The target, a nuclear transport factor 2 family protein: MENKFEEKIKNRLHRAWEEWKPGYEDWIKWSDGLYAPDATIIAIGDEPQRFKDYQKSMKDQRDMFAMDMGAIENCVAEDKTVAISYKMYLTPNQTMGKLEAGKTITIKVTEFNTFAEIPGYDEPMVTRLELISNSL

The starting minibinder, 66 residues long: GAGYGLLPALVMVEMLSEEEFKEVKRETKNKKSIEALKKFLRILKKSYKNKEFQKKVEKALEILSQ

Predicted starting complex, target first:
């Protein structure tokens, strides 16, 4: 009964993972439904950027790899933040040395998503995303 | 899934040689894909403190900008 908001944001994130689809237009719809308009992202580092700018840069990158998102493997919430881990599957569309076209590579990802109730939205939205990869 | 373009860039820096980056530059028809890759490489350069990794990113950026 306590931490109802924590359960709400965990459930929201699980639903987001079920709804995720590859492809830029589907990903835009998916991300617009999850991330607040003024959300920030910290992508593997200390320097935040606007998620909207990050979102636009994704349009041009999709040609090198097909990507697929694995299910959430770990999910922990505290206060307004959910930490998750999952796998991303990367399949090169062209051979680039050791990266062979059609041969999928698995990368482990950890995310910290901070949620807030935002006026005008029916459910909590992510306002801050920290993305951490341990593939190295 | 916000890691879409950033994770491929990370993998490329870790796995590709300088010659393989030259081939990526040469063989990739969509110039916008190269510019997007460079943007993510700049993010990685700022994000990682490891100097050896930063040198690899700098070299990749140099090659892709030729």
């Amino acid at each position: 009964m306590e931490n109802k908001f924590e359960e709400k944001i965990k459930n929201r994130l699980h639903r987001a993972w079920e709804e995720w689809k590859p492809g830029y237009e589907d990903w835009i719809k998916w991300s617009d439904g999850l991330y607040a308009p003024d959300a920030t992202i910290i992508a593997i580092g200390d320097e935040p950027q606007r998620f909207k700018d990050y979102q636009k840069s994704m349009k041009d990158q999709r040609d090198m790899f097909a990507m697929d998102m694995g299910a959430i493997e770990n999910c922990v919430a505290e206060d307004k933040t959910v930490a998750i881990s999952y796998k991303m599957y990367l399949t090169p569309n062209q051979t680039m040395g050791k990266l062979e076209a059609g041969k999928t590579i698995t990368i482990k990802v950890t995310e910290f998503n901070t949620f807030a109730e935002i006026p005008g939205y029916d459910e909590p939205m992510v306002t801050r995303l920290e993305l951490i990869s341990n593939s190295l | 899934g916000a890691g879409y373009g950033l994770l491929p860039a990370l993998v490329m820096v870790e796995m590709l040689s300088e010659e393989e980056f030259k081939e990526v530059k040469r063989e990739t028809k969509n110039k916008k894909s190269i510019e997007a890759l460079k943007k993510f490489l700049r993010i990685l350069k700022k994000s990682y403190k490891n100097k050896e990794f930063q040198k690899k990113v700098e070299k990749a950026l140099e090659i892709l900008s030729q």

The site was largely aromatic and aliphatic. The binder's N-terminal loop reached target Trp27 and Tyr54, its first helix lay against target Phe65, Met88 and Leu99, and its third ran along target Tyr54 to Gln61. All structures and effects on binding were computed, not measured. Each candidate was made from the running best, and its substitutions were carried forward only where stated.

With isoleucine in place of Met15 and aspartate in place of Glu20, predicted affinity rose. In the first helix, Ile15 kept target Leu99 and exchanged a backbone hydrogen bond to target Lys98 for packing, while the shorter Asp20, in the second helix, drew back from target Gly97. Neither could be credited alone, and both were kept.

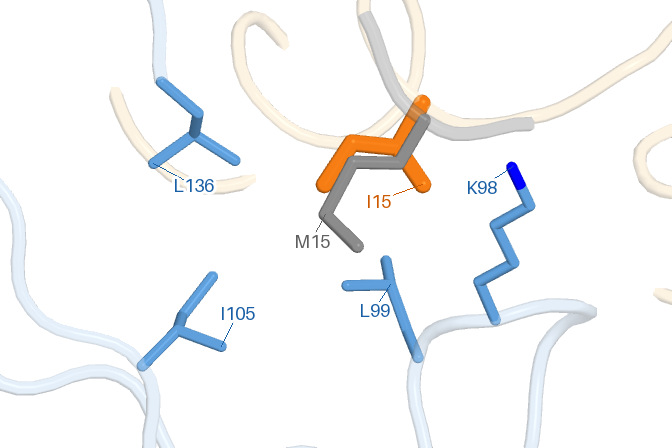
Isoleucine in place of Met15 near target Lys98 and Leu99, with the old side chain gray, the new one orange and target residues blue. Each close-up shows one of several predicted models, with close polar atoms joined by dashes; only those that persist from model to model count as bonds in the text.

Given leucine in place of Phe40, the binder was predicted to bind far more tightly. In the third helix, the ring had covered target Tyr54, Ser57 and Met58, whereas leucine met only Met58. However, binder Gly3 gained a hydrogen bond to target Tyr54, and binder Tyr4 to the backbone of target Tyr24, suggesting that less bulk let the N-terminal loop settle. Leu40 was carried forward.

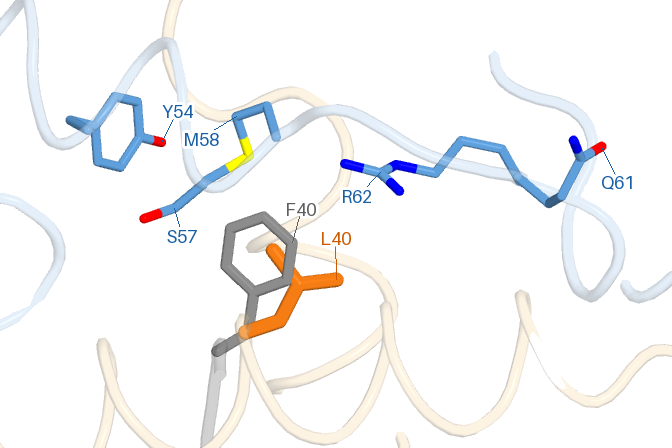
Leucine in place of Phe40, with target Tyr54, Ser57 and Met58.

Phenylalanine in place of Tyr4 badly hurt modelled binding. This loop tyrosine had nestled among target Trp20, Trp27, Met58 and Met67, hydrogen-bonding to the backbone of Pro22 and Tyr24. Phenylalanine lost those bonds and shifted toward target Met88, so the hydroxyl probably held the ring in position.

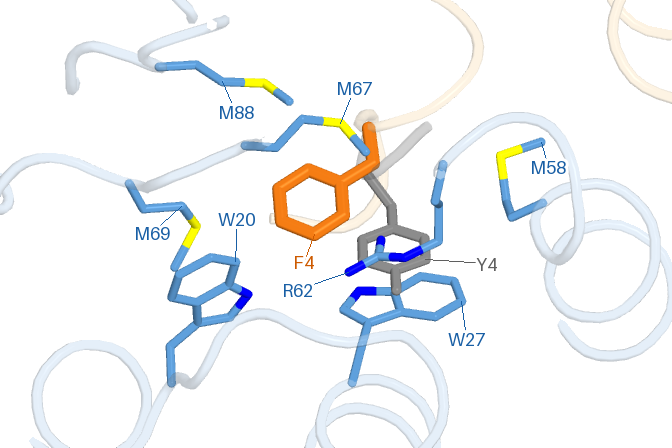
Phenylalanine in place of Tyr4, with target Trp20, Met67 and Met88.

With glutamate in place of Tyr4, the binder was expected to bind far worse. Glutamate hydrogen-bonded to target Trp20 but gave up tyrosine's bonds to the target backbone and much of its packing. A carboxylate presumably paid heavily for shedding water in such nonpolar surroundings.

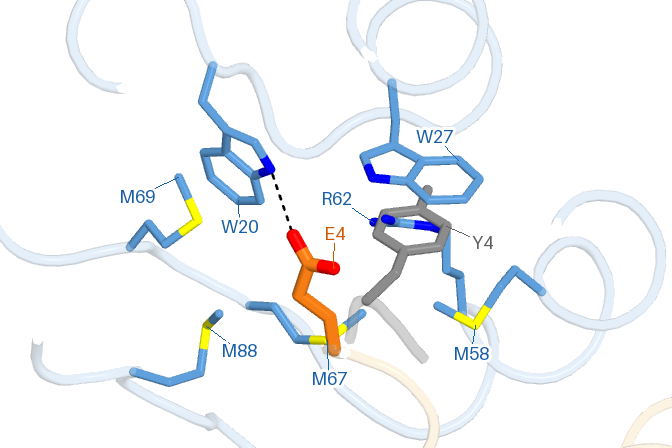
Glutamate in place of Tyr4, with target Trp20, Trp27 and Met67.

Phenylalanine in place of Ala36, together with valine in place of Tyr48, gave a tighter predicted binder. Alanine had touched target Asp60 from the third helix; the ring spread across target Met58, Gln61 and Arg62, whose long side chains offer good packing. In the following loop, residue 48 moved from target Gly45 to Ile44. Both substitutions joined the running best.

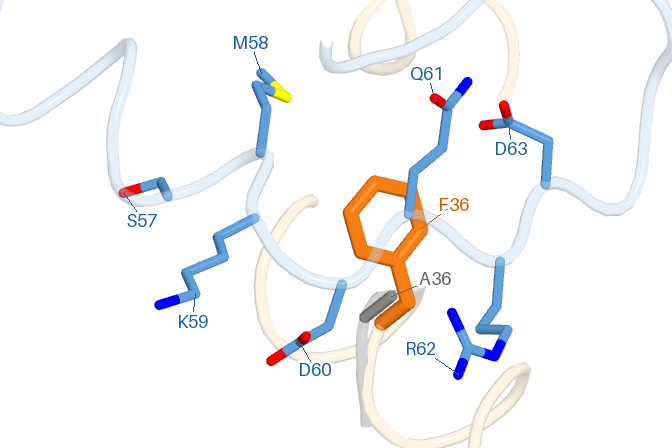
Phenylalanine in place of Ala36, with target Met58, Gln61 and Arg62.

Phenylalanine in place of Val11 and valine in place of Leu37 rendered computed binding far weaker. Val11 had fitted against target Leu99, Ile105 and Ile107, and Leu37 against target Met64. The candidate could not be placed reliably, so crowding by the new ring remained a guess.

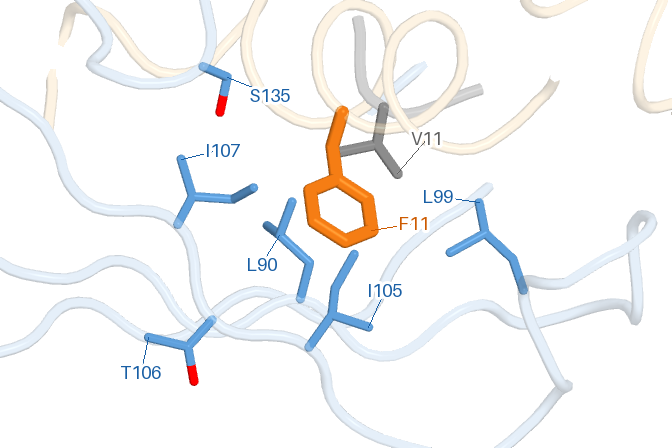
Phenylalanine in place of Val11, with target Leu99, Ile105 and Ile107.

For isoleucine in place of Val11 and glutamate in place of Lys49, predicted affinity fell sharply. Ile11 traded target Ile105 for Leu136, and Glu49 put a negative charge near target Asp46, which the loop lysine had only grazed. Either repulsion or added bulk in the first helix could have been responsible.

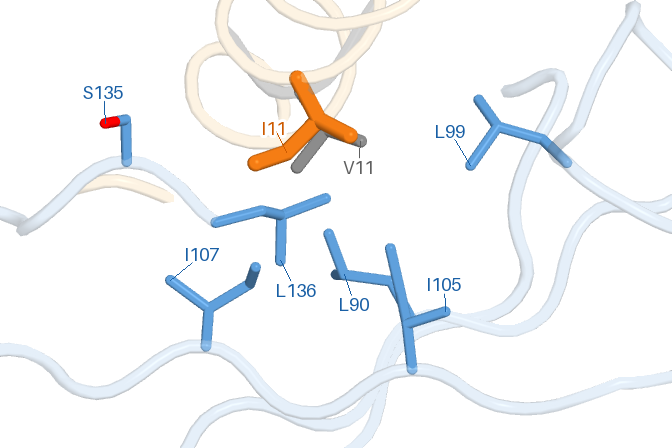
Isoleucine in place of Val11, with target Ile105, Ile107 and Leu136.

With proline in place of Ala2 and leucine in place of Ser47, the binder was predicted to hold far less tightly. Pro2 left target Tyr35 for Tyr86, Met88 and Leu131, and binder Gly1 lost its bonds to target Trp27, Tyr86 and Glu111. In the third helix, Leu47 replaced hydrogen bonds to the backbone of target Ala43, Asp46 and Glu47 with packing against Ile44 and Gln49. The new contacts apparently failed to compensate.

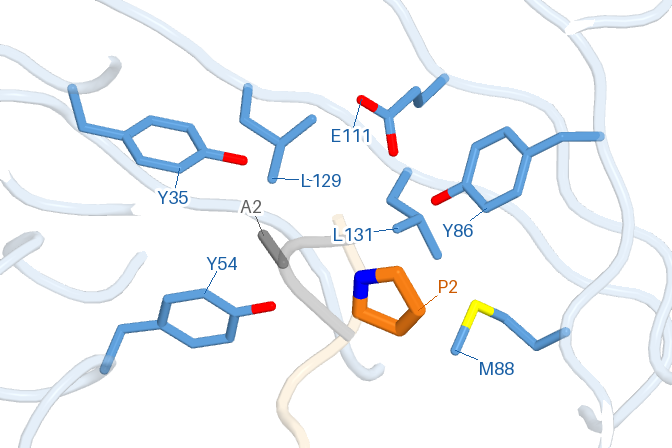
Proline in place of Ala2, with target Tyr35, Tyr86 and Leu131.

Tyrosine in place of Leu7, with threonine in place of Leu16, severely hurt modelled binding. Leu7 had rested on target Met88, and Leu16 on target Met96 and Leu99. More polar side chains may have suited these greasy patches poorly, but no trustworthy arrangement emerged to show it.

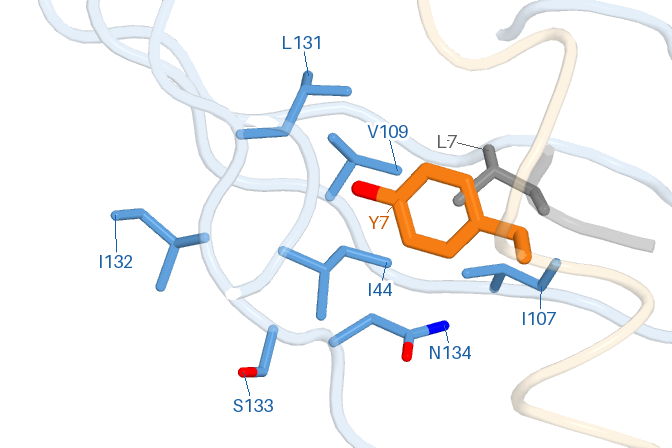
Tyrosine in place of Leu7, with target Ile44, Ile107 and Val109.

Carrying methionine in place of Lys32 and arginine in place of Ser33, the next candidate was expected to bind much worse. Met32 stayed against target Arg62 without lysine's like charge, while Arg33 kept target Met64, bonded to Gln94 and brought its own positive charge to Arg62. Further along, binder Lys39 and Ser47 lost bonds to target Lys59 and Ala43, hinting that the third helix had shifted.

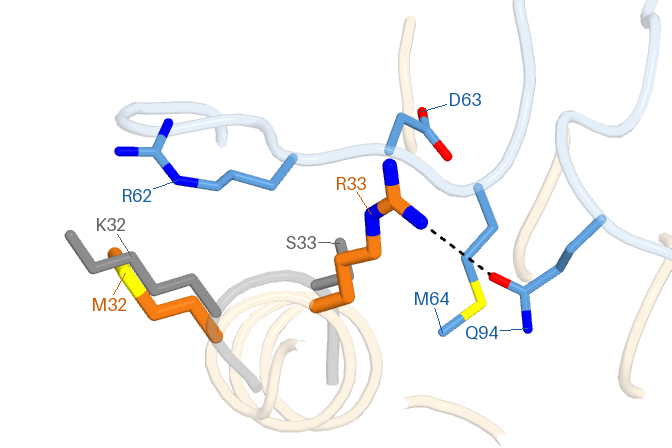
Arginine in place of Ser33 and methionine in place of Lys32, with target Arg62, Met64 and Gln94.

Methionine in place of Gly1 and glutamate in place of Lys49 made a far looser predicted binder. Met1 reached target Trp20, Trp30 and Met69 but lacked glycine's backbone bonds to Trp20 and Trp27, and binder Tyr4 lost its bond to target Gln61. Glu49 found no lasting partner. A displaced N-terminus seemed plausible, though the charge reversal could not be excluded.

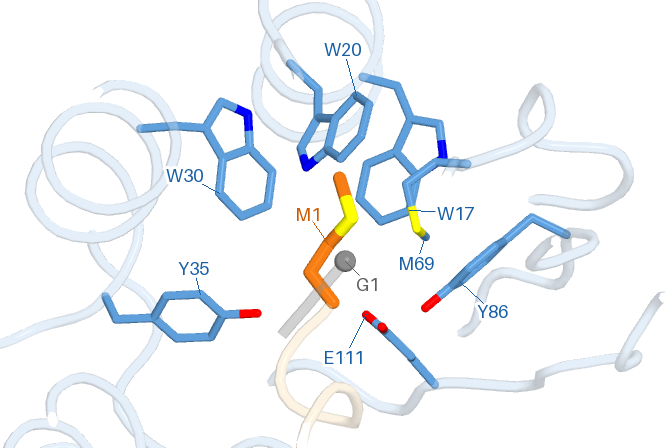
Methionine in place of Gly1, with target Trp20, Trp30 and Met69.

Phenylalanine in place of Tyr4, now on the running best containing Phe36, rendered computed binding far weaker. No dependable model of the complex resulted. Only the hydroxyl had been removed, which pointed again to tyrosine's hydrogen bonds, here with target Pro22, Tyr24 and Gln61.

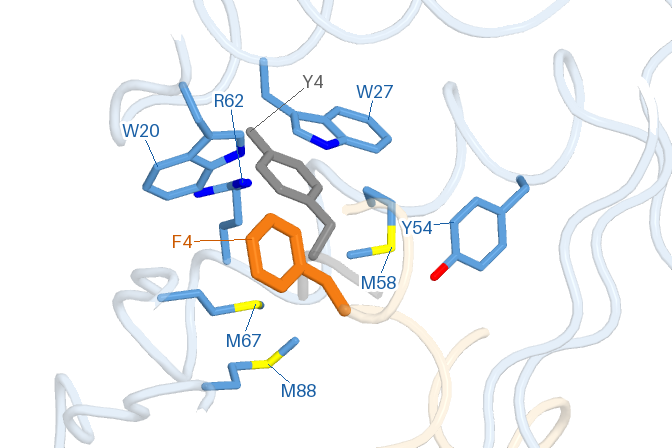
Phenylalanine in place of Tyr4, with target Trp20, Trp27 and Met58.

With phenylalanine in place of Tyr4 and glycine in place of Phe36, predicted affinity dropped steeply. Phe4 stayed against target Trp20 and Trp27 without tyrosine's hydrogen bonds, and Gly36 merely brushed target Asp60 and Gln61. Since Phe4 alone had been so damaging, glycine's share was unclear.

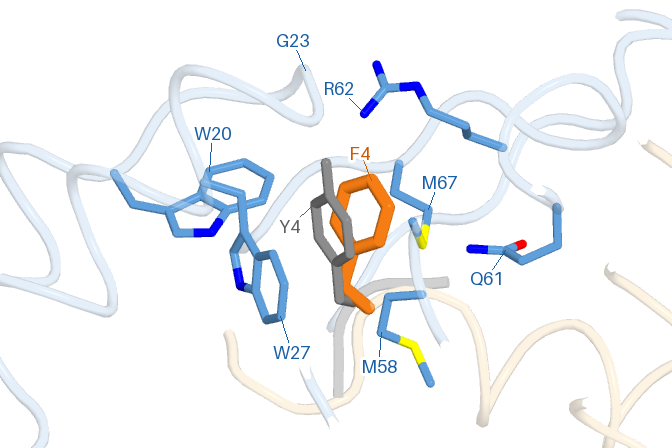
Phenylalanine in place of Tyr4, with target Trp20, Trp27 and Arg62.

Given valine in place of Leu10 and alanine in place of Phe36, the binder was predicted to bind much less tightly. Val10 kept target Ile44 and added Leu136, whereas Ala36 surrendered the ring's packing across target Met58, Gln61 and Arg62. The missing ring looked the likelier cause, although it was not tested alone.

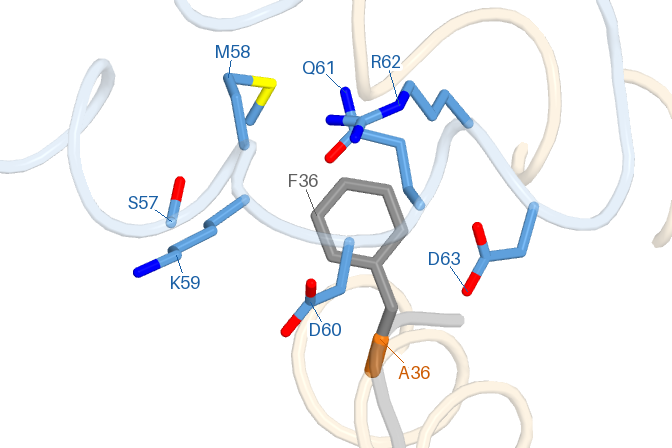
Alanine in place of Phe36, with target Met58, Gln61 and Arg62.

Leucine in place of Gly1 and serine in place of Gly5 greatly hurt modelled binding. Leu1 lay against target Tyr35, Ile41, Tyr54 and Leu129, retaining only the Glu111 bond from glycine's network. Ser5 engaged target Gln61 and Met88 from a position that had made little contact. Binder Ala2 moved from target Tyr35 toward Trp20, suggesting that added bulk rearranged the loop.

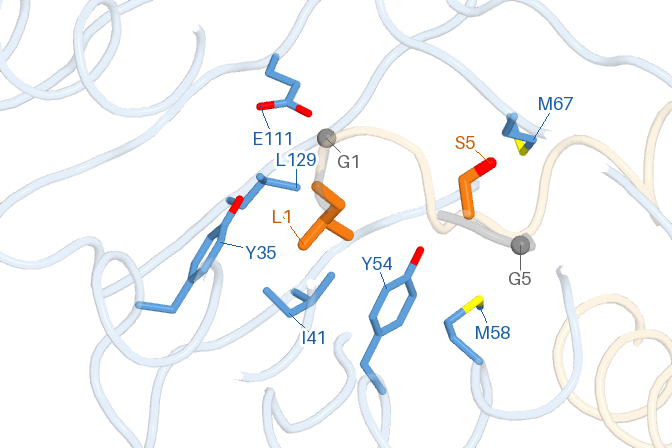
Leucine in place of Gly1 and serine in place of Gly5, with target Tyr35, Tyr54 and Glu111.

With glutamate in place of Asp20 and tyrosine in place of Lys32, the binder was expected to bind worse. Glu20 formed a salt bridge with target Lys98 that aspartate had lacked, and Tyr32 leaned on target Arg62 without a like charge. Binder Ala2 and Val24 lost target Tyr35 and Met64, but the contacts did not clearly explain the decline.

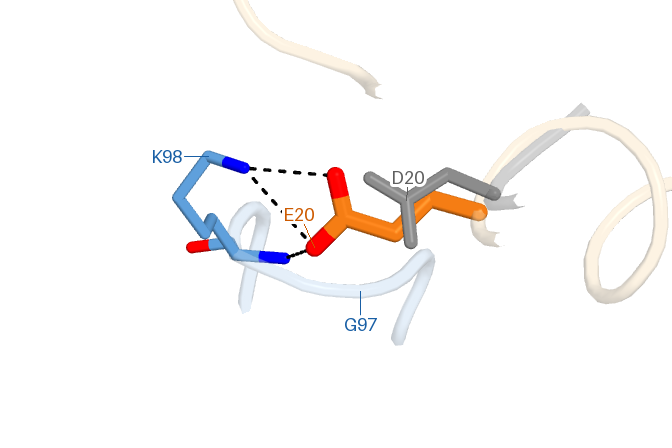
Glutamate in place of Asp20, with target Gly97 and Lys98.

Tyrosine in place of Ala2 made a much looser predicted binder. The ring reached target Val109, Leu131 and Ser133, giving up alanine's contact with Tyr35 and backbone bond to Tyr54. Binder Gly1 lost bonds to target Trp27 and Tyr86, and binder Tyr4 to target Tyr24, as though accommodating the ring had pulled its neighbours out of place.

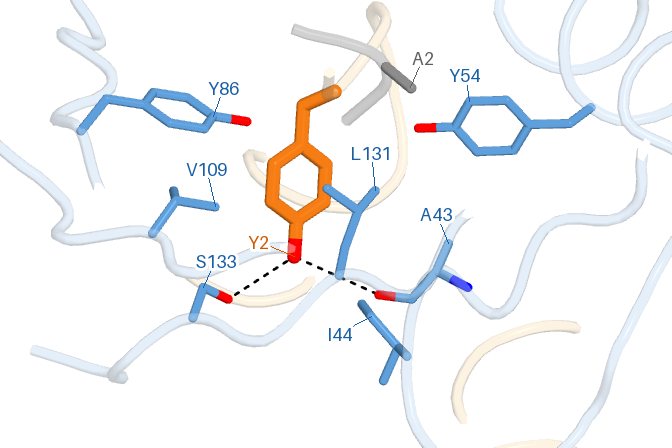
Tyrosine in place of Ala2, with target Val109, Leu131 and Ser133.

The overall best was the fifth candidate, carrying Ile15, Asp20, Phe36, Leu40 and Val48, and predicted to bind far better than the start: GAGYGLLPALVMVEILSEEDFKEVKRETKNKKSIEFLKKLLRILKKSVKNKEFQKKVEKALEILSQ

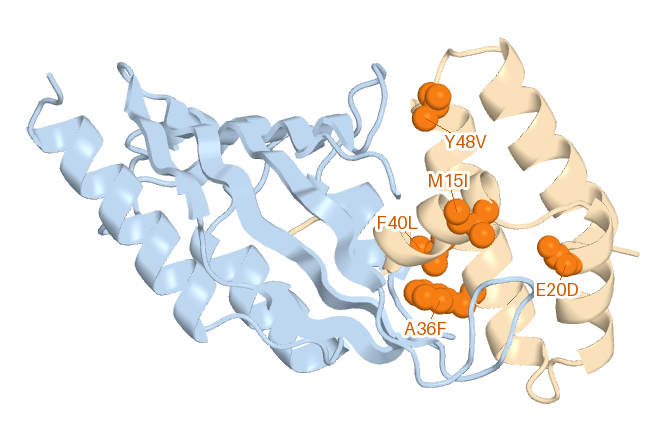
The whole final complex, with the target pale blue, the binder pale orange and side chains that differ from the start as orange spheres.

The predictions favored a compact N-terminal loop on the binder: Gly1 bonding through its backbone to target Trp20, Trp27, Tyr86 and Glu111, a small Ala2 beside target Tyr35, and Tyr4 supplying both ring and hydroxyl. They favored aliphatic side chains at binder positions 7, 11, 15 and 16 against the target's Met88, Met96, Leu99 and Ile107 surface, though these positions changed only in paired substitutions. In the third helix, leucine clearly outdid phenylalanine at 40, while paired changes supported an aromatic ring at 36 and a hydrogen-bonded serine at 47. They argued against bulk at positions 1 and 2, against replacing Tyr4 and, less certainly, against enlarging Val11 or putting an acid at 49 near target Asp46. New packing generally failed to improve predicted binding when it cost the N-terminal loop its hydrogen bonds.